# Antibody recognition of a DUF1330 domain-containing protein

A lysine near the end of a helix stood out among the many acidic residues of this site on a DUF1330 domain-containing protein from Pseudomonadota. An antibody Fv lay across it, with loops from both chains gathered around the lysine.

Target sequence: MAILNFAFTEVENSEKMQQYIDSAAPLMEKFGVEVIVRGKYLKSPLGESKNTHISGVFRFPDIETAERFYNCEEYTSLIPLRDQVGKMIFDFYEES

Starting Fv: VH: DVQLQESGPGLVKPSQSLSLTCSVTGYSISRSGLWNWIRQFPGNKLEWMGYIDSNGQTLYNPSLKNRVSITRDTSKNQFFLKLNSVTAEDTARYYCTRMTISISYWGQGTLVTVSA VL: DIVMTQSQKFMSTSVGDRVSITCKASQNIENFVAWYQQKPGQSPKLLIYSATKRHTGVPDRFTGSGSGTDFTLTINNMKSEDLADYFCQQLYSSLTTFGAGTKLELK

Predicted complex (target, then binder):
Amino acid sequence: MAILNFAFTEVENSEKMQQYIDSAAPLMEKFGVEVIVRGKYLKSPLGESKNTHISGVFRFPDIETAERFYNCEEYTSLIPLRDQVGKMIFDFYEES
Amino acid sequence: DVQLQESGPGLVKPSQSLSLTCSVTGYSISRSGLWNWIRQFPGNKLEWMGYIDSNGQTLYNPSLKNRVSITRDTSKNQFFLKLNSVTAEDTARYYCTRMTISISYWGQGTLVTVSA
Amino acid sequence: DIVMTQSQKFMSTSVGDRVSITCKASQNIENFVAWYQQKPGQSPKLLIYSATKRHTGVPDRFTGSGSGTDFTLTINNMKSEDLADYFCQQLYSSLTTFGAGTKLELK
Repeated sequence: MAILNFAFTEVENSEKMQQYIDSAAPLMEKFGVEVIVRGKYLKSPLGESKNTHISGVFRFPDIETAERFYNCEEYTSLIPLRDQVGKMIFDFYEES
Repeated sequence: DVQLQESGPGLVKPSQSLSLTCSVTGYSISRSGLWNWIRQFPGNKLEWMGYIDSNGQTLYNPSLKNRVSITRDTSKNQFFLKLNSVTAEDTARYYCTRMTISISYWGQGTLVTVSA
Repeated sequence: DIVMTQSQKFMSTSVGDRVSITCKASQNIENFVAWYQQKPGQSPKLLIYSATKRHTGVPDRFTGSGSGTDFTLTINNMKSEDLADYFCQQLYSSLTTFGAGTKLELK
């Protein structure tokens, strides 16, 4: 069962965001991750307004691969860079 | 299914450049993936030469000492190998591939001979 | 560079045998190992990924084992169509590397 990773990023440092994207992208491709969509927050027509952020949806082939990706040494070595980008929230959803 | 096919000249003279094309069907090279060139020498040794990713970024094997470049044409769904200043040691079967930790798609390979 | 060592270049075997092909990594690579089969005139075909998982359509007689630095491909009940070259590959680093290969031959 495929896993959708919804990512939300309030970018505080755009240079670090670009560095993180450049470093993570080939690793995502190695794990068979597909970029489904990216977007920039515009407004909330229902619910509470949110801070400006960017979003993305990434498909992993299964939960085992998704967990392996975020726990492998190649990814965990990027965490200091990721933490310099800004506030990030990653959520996993089962693709129905 | 993803299918890859190599094409290009089978004979190249020493000191010239080797140029190959990988034609991809069934999946867009700009959608996702690491799109690799791998060669196999006489005696069966396999050597990864480099990749181009879905964003057009490249990574090369340092052992090739900057002789290699990989480019693409997304409108034709093709990516290319250029290897400069070839010698007889570059004689090999050249493969284009797409790889993940669980998927490995290879073309049929094309033999390139470097000879005077 | 991560070196993948297949210490046996050739292995003699007979139909029906259990054959074990080894591969040793120069550093801990977790389970980021693939095994390939290559027959003459063909491209390598994926047999095993993540050290132990069979690729779709690979017969149950092929099993992979190991983690860290020592990895084994085992063929139970060897068949004549299994005579081929076998390669290990590490995908731990972006600079992927292959073992030199092991050729299975009839005794």

All structures and outcomes here came from computer prediction, and none was measured in a laboratory. The prefixes H: and L: mark the antibody's heavy and light chains, each numbered sequentially, while unprefixed residues, such as that lysine, K30, belong to the target. Each round altered the incumbent, the best design so far, and was judged against it.

## Round 1: H:N55R

H:N55, in CDR-H2, only grazed A25 and E29. With arginine in its place, predicted affinity increased, and the variant became the incumbent. H:R55 lay against A25 and formed a salt bridge with D22. A long, positive side chain plausibly suited this acidic helix better than a short amide.

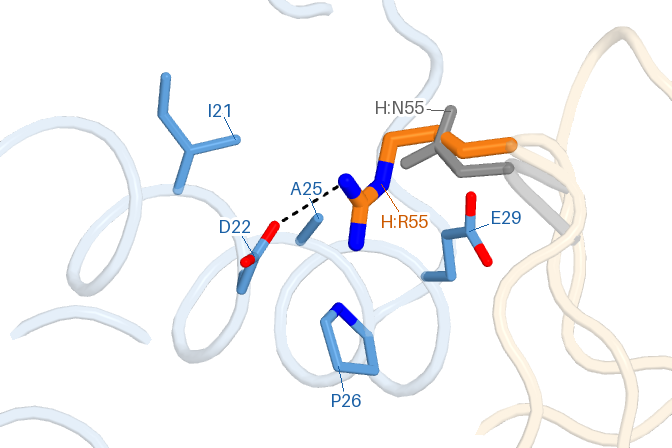
H:N55R near D22, A25 and E29, with the old side chain gray, the new one orange and target residues blue. Throughout, dashed lines are the polar contacts of just the one model drawn; the text follows the consensus of the predictions, so the two can differ.

## Round 2: L:N31R/L:F32Y

In CDR-L1, L:N31 hydrogen-bonded to R68, and L:F32 rested against F31, R68 and C72. The double substitution ranked lower and was dropped. L:R31 brought its positive charge up against that of R68, while L:Y32 lost touch with C72. Either repulsion or poorer packing could have been responsible.

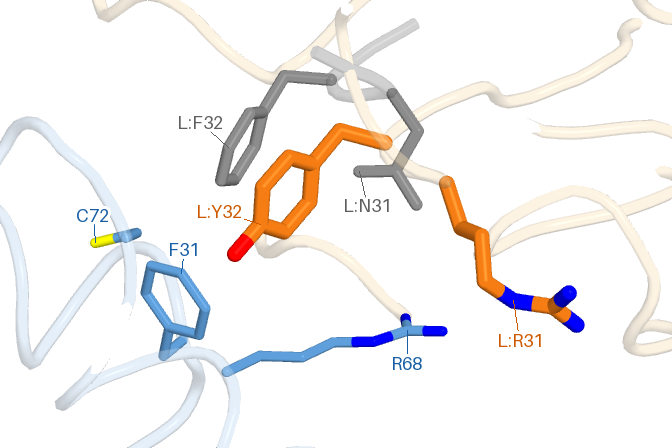
L:N31R/L:F32Y with F31, R68 and C72.

## Round 3: H:R31K/H:I101V

H:R31, in CDR-H1, formed a salt bridge with E34 but sat near the like-charged R59. H:I101, in CDR-H3, made a backbone-to-backbone hydrogen bond with K30 and touched K30, F31 and R68.

Together the substitutions were predicted to stabilize the complex, and both were kept. H:K31 scarcely reached E34, which instead gained a hydrogen bond from H:Y27 and contact with H:S32. H:V101 gave up only R68. Relief of repulsion near R59 may have helped, as may an easier fit for valine.

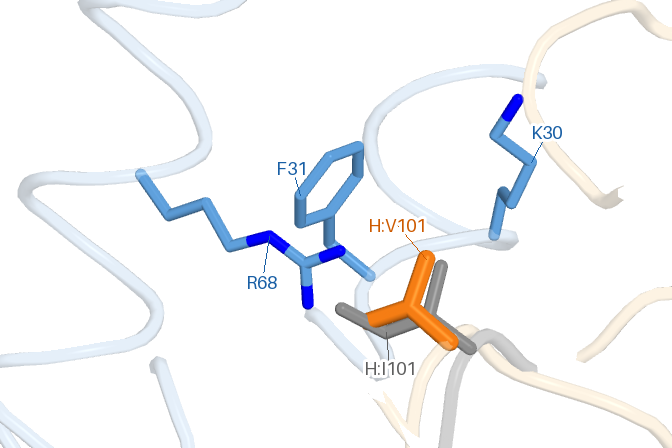
H:I101V with K30, F31 and R68.

## Round 4: H:R55Y/H:V101P

H:R55 paired with D22 and lay against A25, while H:V101 held the backbone of K30 and touched F31. This variant scored far below the incumbent and was discarded. It could not be placed reliably on the target. Tyrosine cannot form a salt bridge, and proline lacks a backbone NH and constrains a loop, so either might have undermined the fit.

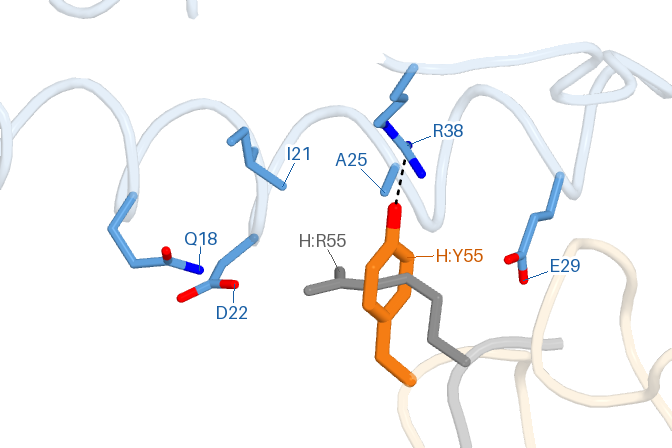
H:R55Y with D22, A25, E29 and R38.

## Round 5: L:K53L/L:L91Y

L:K53, in CDR-L2, formed a salt bridge with E64, and the backbone of L:L91, in CDR-L3, hydrogen-bonded to K30. Predicted affinity decreased, so the incumbent stayed. L:Y91 kept the hydrogen bond, but L:L53 hardly met E64. Heavy-chain contacts with D22, P26 and K30 also lapsed, although H:S32 gained a bond to G32. The lost charge pair or a shift caused by the bulkier ring could explain the decline.

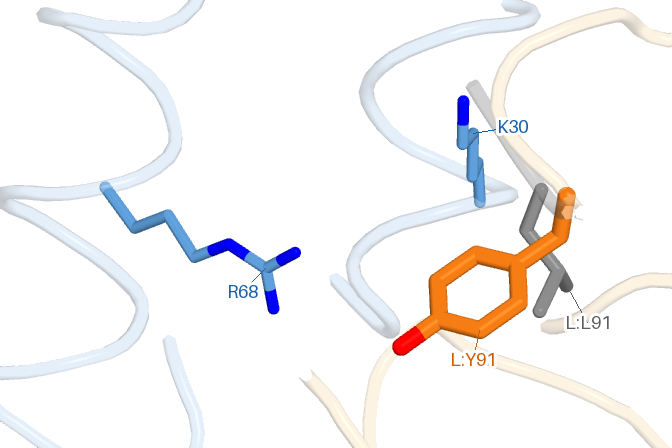
L:L91Y with K30 and R68.

## Round 6: H:D53E/L:S94T

H:D53, in CDR-H2, pressed against the like-charged E29, and L:S94, in CDR-L3, just brushed E74. The pair was predicted to be harmless but no improvement, and was not adopted. L:T94 hydrogen-bonded to E74 and H:Q57 to D22, yet H:E53 still held a negative charge near E29. That unresolved repulsion may have limited any benefit.

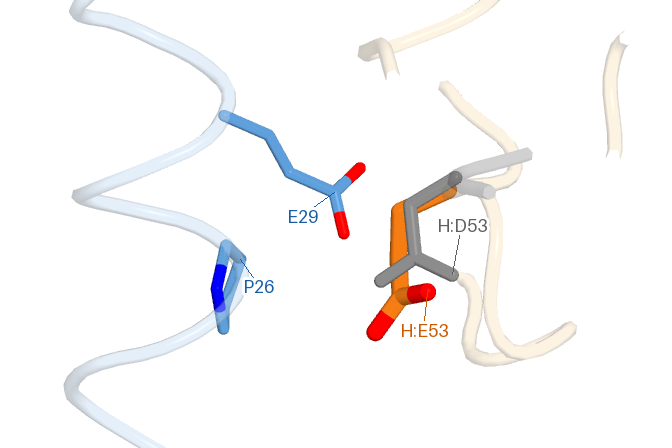
H:D53E with P26 and E29.

## Round 7: H:S54Q/L:S93N

H:S54, in CDR-H2, hydrogen-bonded to E29 through both backbone and side chain, whereas L:S93 merely skimmed K30 and E74. The substitutions were predicted to destabilize the complex and were set aside. L:N93 remained peripheral, and H:Q54 still bonded to E29 but no longer through its backbone. New bonds formed elsewhere to E29 and E74, while CDR-H1 released V33 and E34. The longer glutamine may have displaced the neighboring loop.

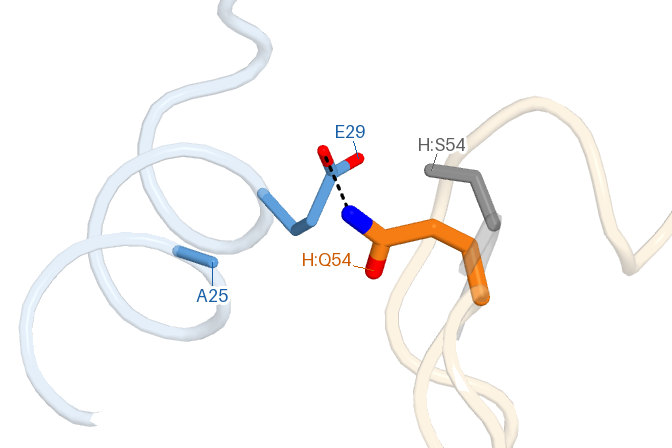
H:S54Q with A25 and E29.

## Round 8: L:N31H

This substitution changed only L:N31, a hydrogen-bond partner of R68. The variant ranked lower and was not retained. Histidine found no lasting contact with the target, and L:Y92 no longer leaned on E73. The ring was probably unable to present an acceptor to R68 as the amide had.

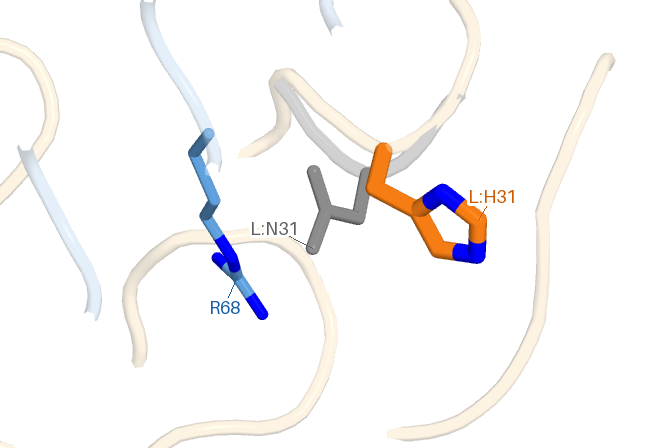
L:N31H beside R68.

## Round 9: H:T100L/L:S50D

H:T100, in CDR-H3, nestled against K30 and G32, and L:S50, in CDR-L2, hydrogen-bonded to R68. Predicted affinity decreased sharply, leaving the incumbent in place. With no dependable model of the complex, the cause remained uncertain. Leucine may have been too large for the space beside G32, or aspartate may have been poorly accommodated despite the nearby arginine.

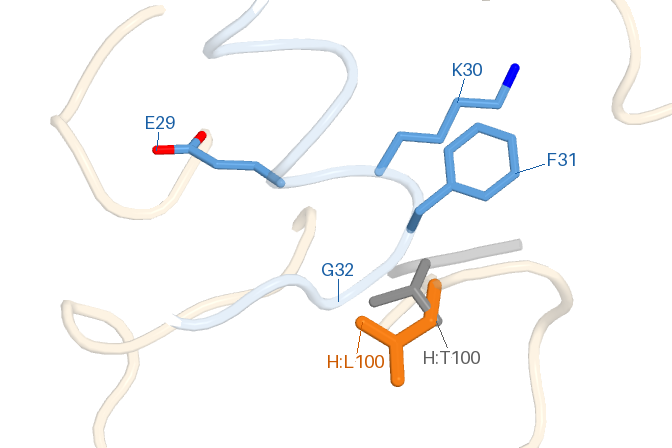
H:T100L with E29, K30, F31 and G32.

## Round 10: L:N31D

Here the amide of L:N31, hydrogen-bonded to R68, became a carboxylate of similar shape. The variant scored about level with the incumbent and did not replace it. L:D31 formed a salt bridge with R68, but at a protein surface the cost of shedding water can offset such a gain, and may have done so here.

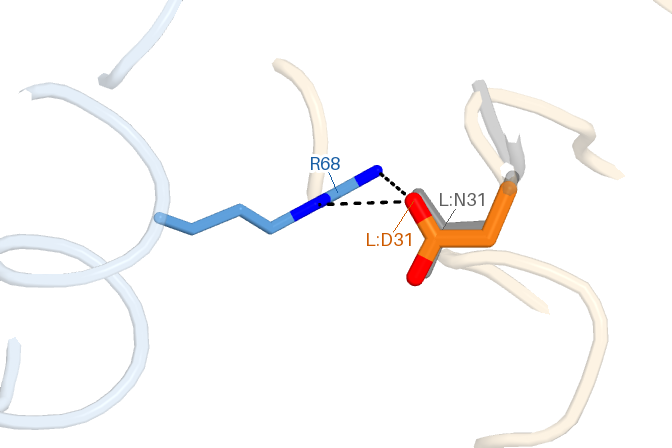
L:N31D beside R68.

## Round 11: H:D53S/L:N31D

H:D53 still lay against E29, and L:N31 still bonded to R68. Replacing both was predicted to be helpful, and this design became the incumbent. H:S53 made only glancing contact with E29, and L:D31 again paired with R68. H:Q57 met P26 and bonded to the backbone of D22, while H:R55 left D22 and came near the like-charged R38.

Since L:N31D alone had been neutral, the gain probably came from removing the acid beside E29, although the substitutions might have cooperated. The salt bridge from round 1 appeared dispensable in this setting.

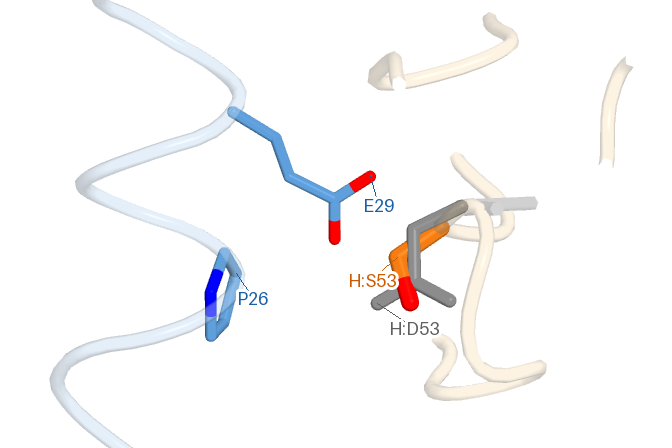
H:D53S with P26 and E29.

## Round 12: H:Y27H/H:V101Y

H:Y27, in CDR-H1, hydrogen-bonded to E34, and H:V101 sat against K30 and F31, bonded to the lysine's backbone. The variant ranked much lower and was abandoned. H:H27 had no stable partner. H:Y101 kept valine's contacts and added a bond to K30, and H:R55 regained D22, but other heavy-chain contacts with E29, K30 and V33 disappeared. The large ring may have pried the loops away, with the shorter histidine unable to reach E34.

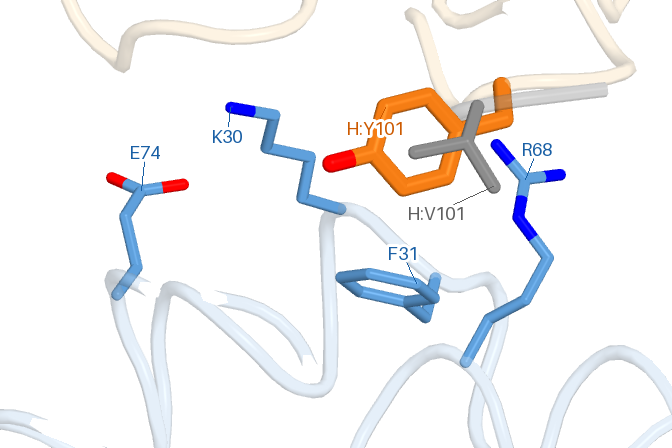
H:V101Y with K30, F31, R68 and E74.

## Round 13: H:S53G/H:Q57L

In CDR-H2, H:S53 lightly touched E29, while H:Q57 lay against P26 and bonded to the backbone of D22. These substitutions were predicted to be harmful and were not carried forward. H:G53 stayed at the fringe of E29, and H:L57 touched D22 without a hydrogen bond or contact with P26. Losing the amide was a plausible cause, as was the added flexibility of glycine.

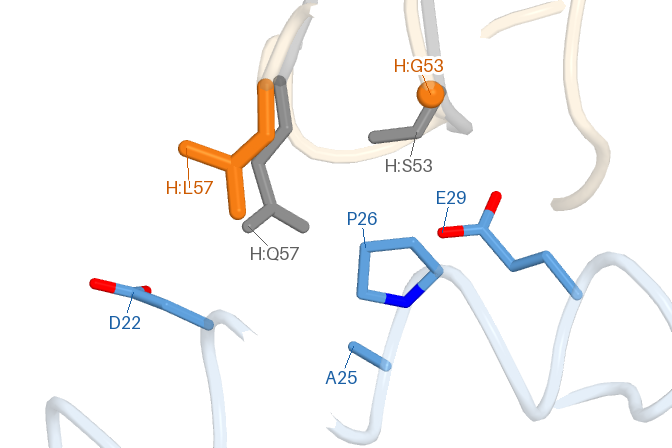
H:S53G/H:Q57L with D22, A25, P26 and E29.

## Round 14: H:S54W/L:D31R

H:S54 hydrogen-bonded to E29, and L:D31 formed a salt bridge with R68. The combination was predicted to destabilize the complex severely, and the incumbent stood. No trustworthy binding arrangement emerged. Tryptophan probably crowded a position suited to serine, and arginine would have turned attraction to R68 into repulsion, though their effects could not be separated.

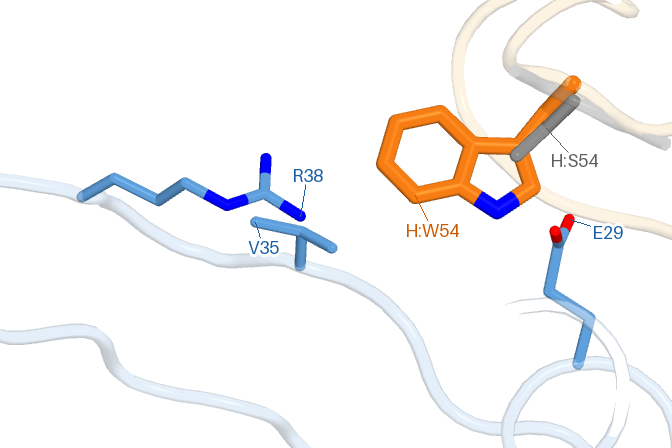
H:S54W with E29, V35 and R38, the variant overlaid on the earlier design's pose.

## Round 15: L:Y92R

L:Y92, in CDR-L3, bonded to K30 through its backbone and both touched and hydrogen-bonded to E73. Arginine left predicted affinity essentially unchanged and was not kept. L:R92 formed a salt bridge with E73, which L:E30 now also touched, but the bond to K30 was lost, as was one that L:S94 had by then formed with E74. Gains and losses seemed to cancel.

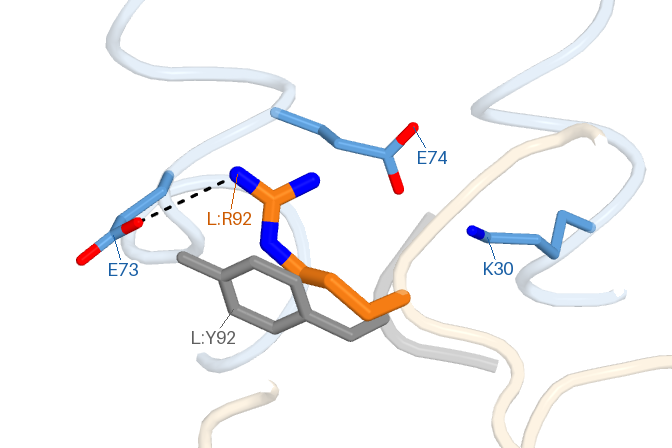
L:Y92R with K30, E73 and E74.

## The final design

The best design was the incumbent from round 11, carrying H:R31K/H:D53S/H:N55R/H:I101V/L:N31D. It scored far above the starting Fv, and its interface was predicted with confidence.

Final Fv: VH: DVQLQESGPGLVKPSQSLSLTCSVTGYSISKSGLWNWIRQFPGNKLEWMGYISSRGQTLYNPSLKNRVSITRDTSKNQFFLKLNSVTAEDTARYYCTRMTVSISYWGQGTLVTVSA VL: DIVMTQSQKFMSTSVGDRVSITCKASQNIEDFVAWYQQKPGQSPKLLIYSATKRHTGVPDRFTGSGSGTDFTLTINNMKSEDLADYFCQQLYSSLTTFGAGTKLELK

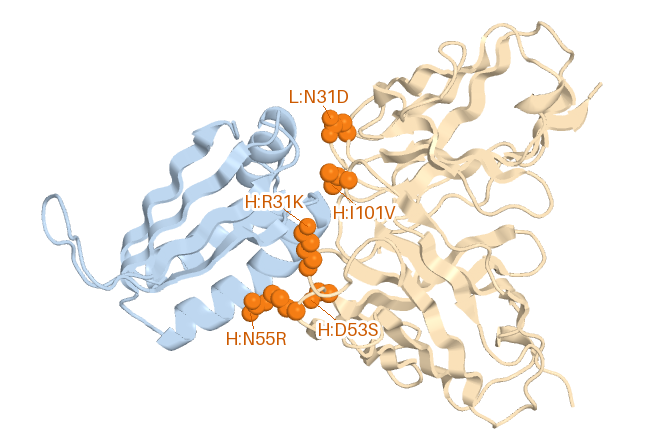
The final complex, with the target pale blue, the antibody pale orange and side chains that differ from the start as orange spheres.

## What the predictions favored

The modelled interface centered on E29, K30 and F31. Backbone hydrogen bonds from H:V101, L:L91 and L:Y92 held K30, with H:L34 and H:T100 alongside it and L:F32 against F31. The predictions favored compact side chains at H:100 and H:101, and serines at H:53 and H:54 beside E29.

Around this core they favored polar partners: H:Y27 for E34, H:Q57 for the backbone of D22, L:K53 for E64, and L:S50 with asparagine or aspartate at L:31 for R68. Arginine outranked asparagine at H:55, though its salt bridge did not persist. Tyrosine and arginine served about equally at L:92, opposite E73.

The choices to avoid were an acid at H:53, arginine or histidine at L:31, proline at H:101, and added bulk at H:54, H:100 or H:101. Apart from the histidine, these cautions rested on paired substitutions and were therefore tentative. A new salt bridge did not by itself ensure higher predicted affinity, and the higher-ranking designs all preserved the backbone hydrogen bonds around E29 and K30.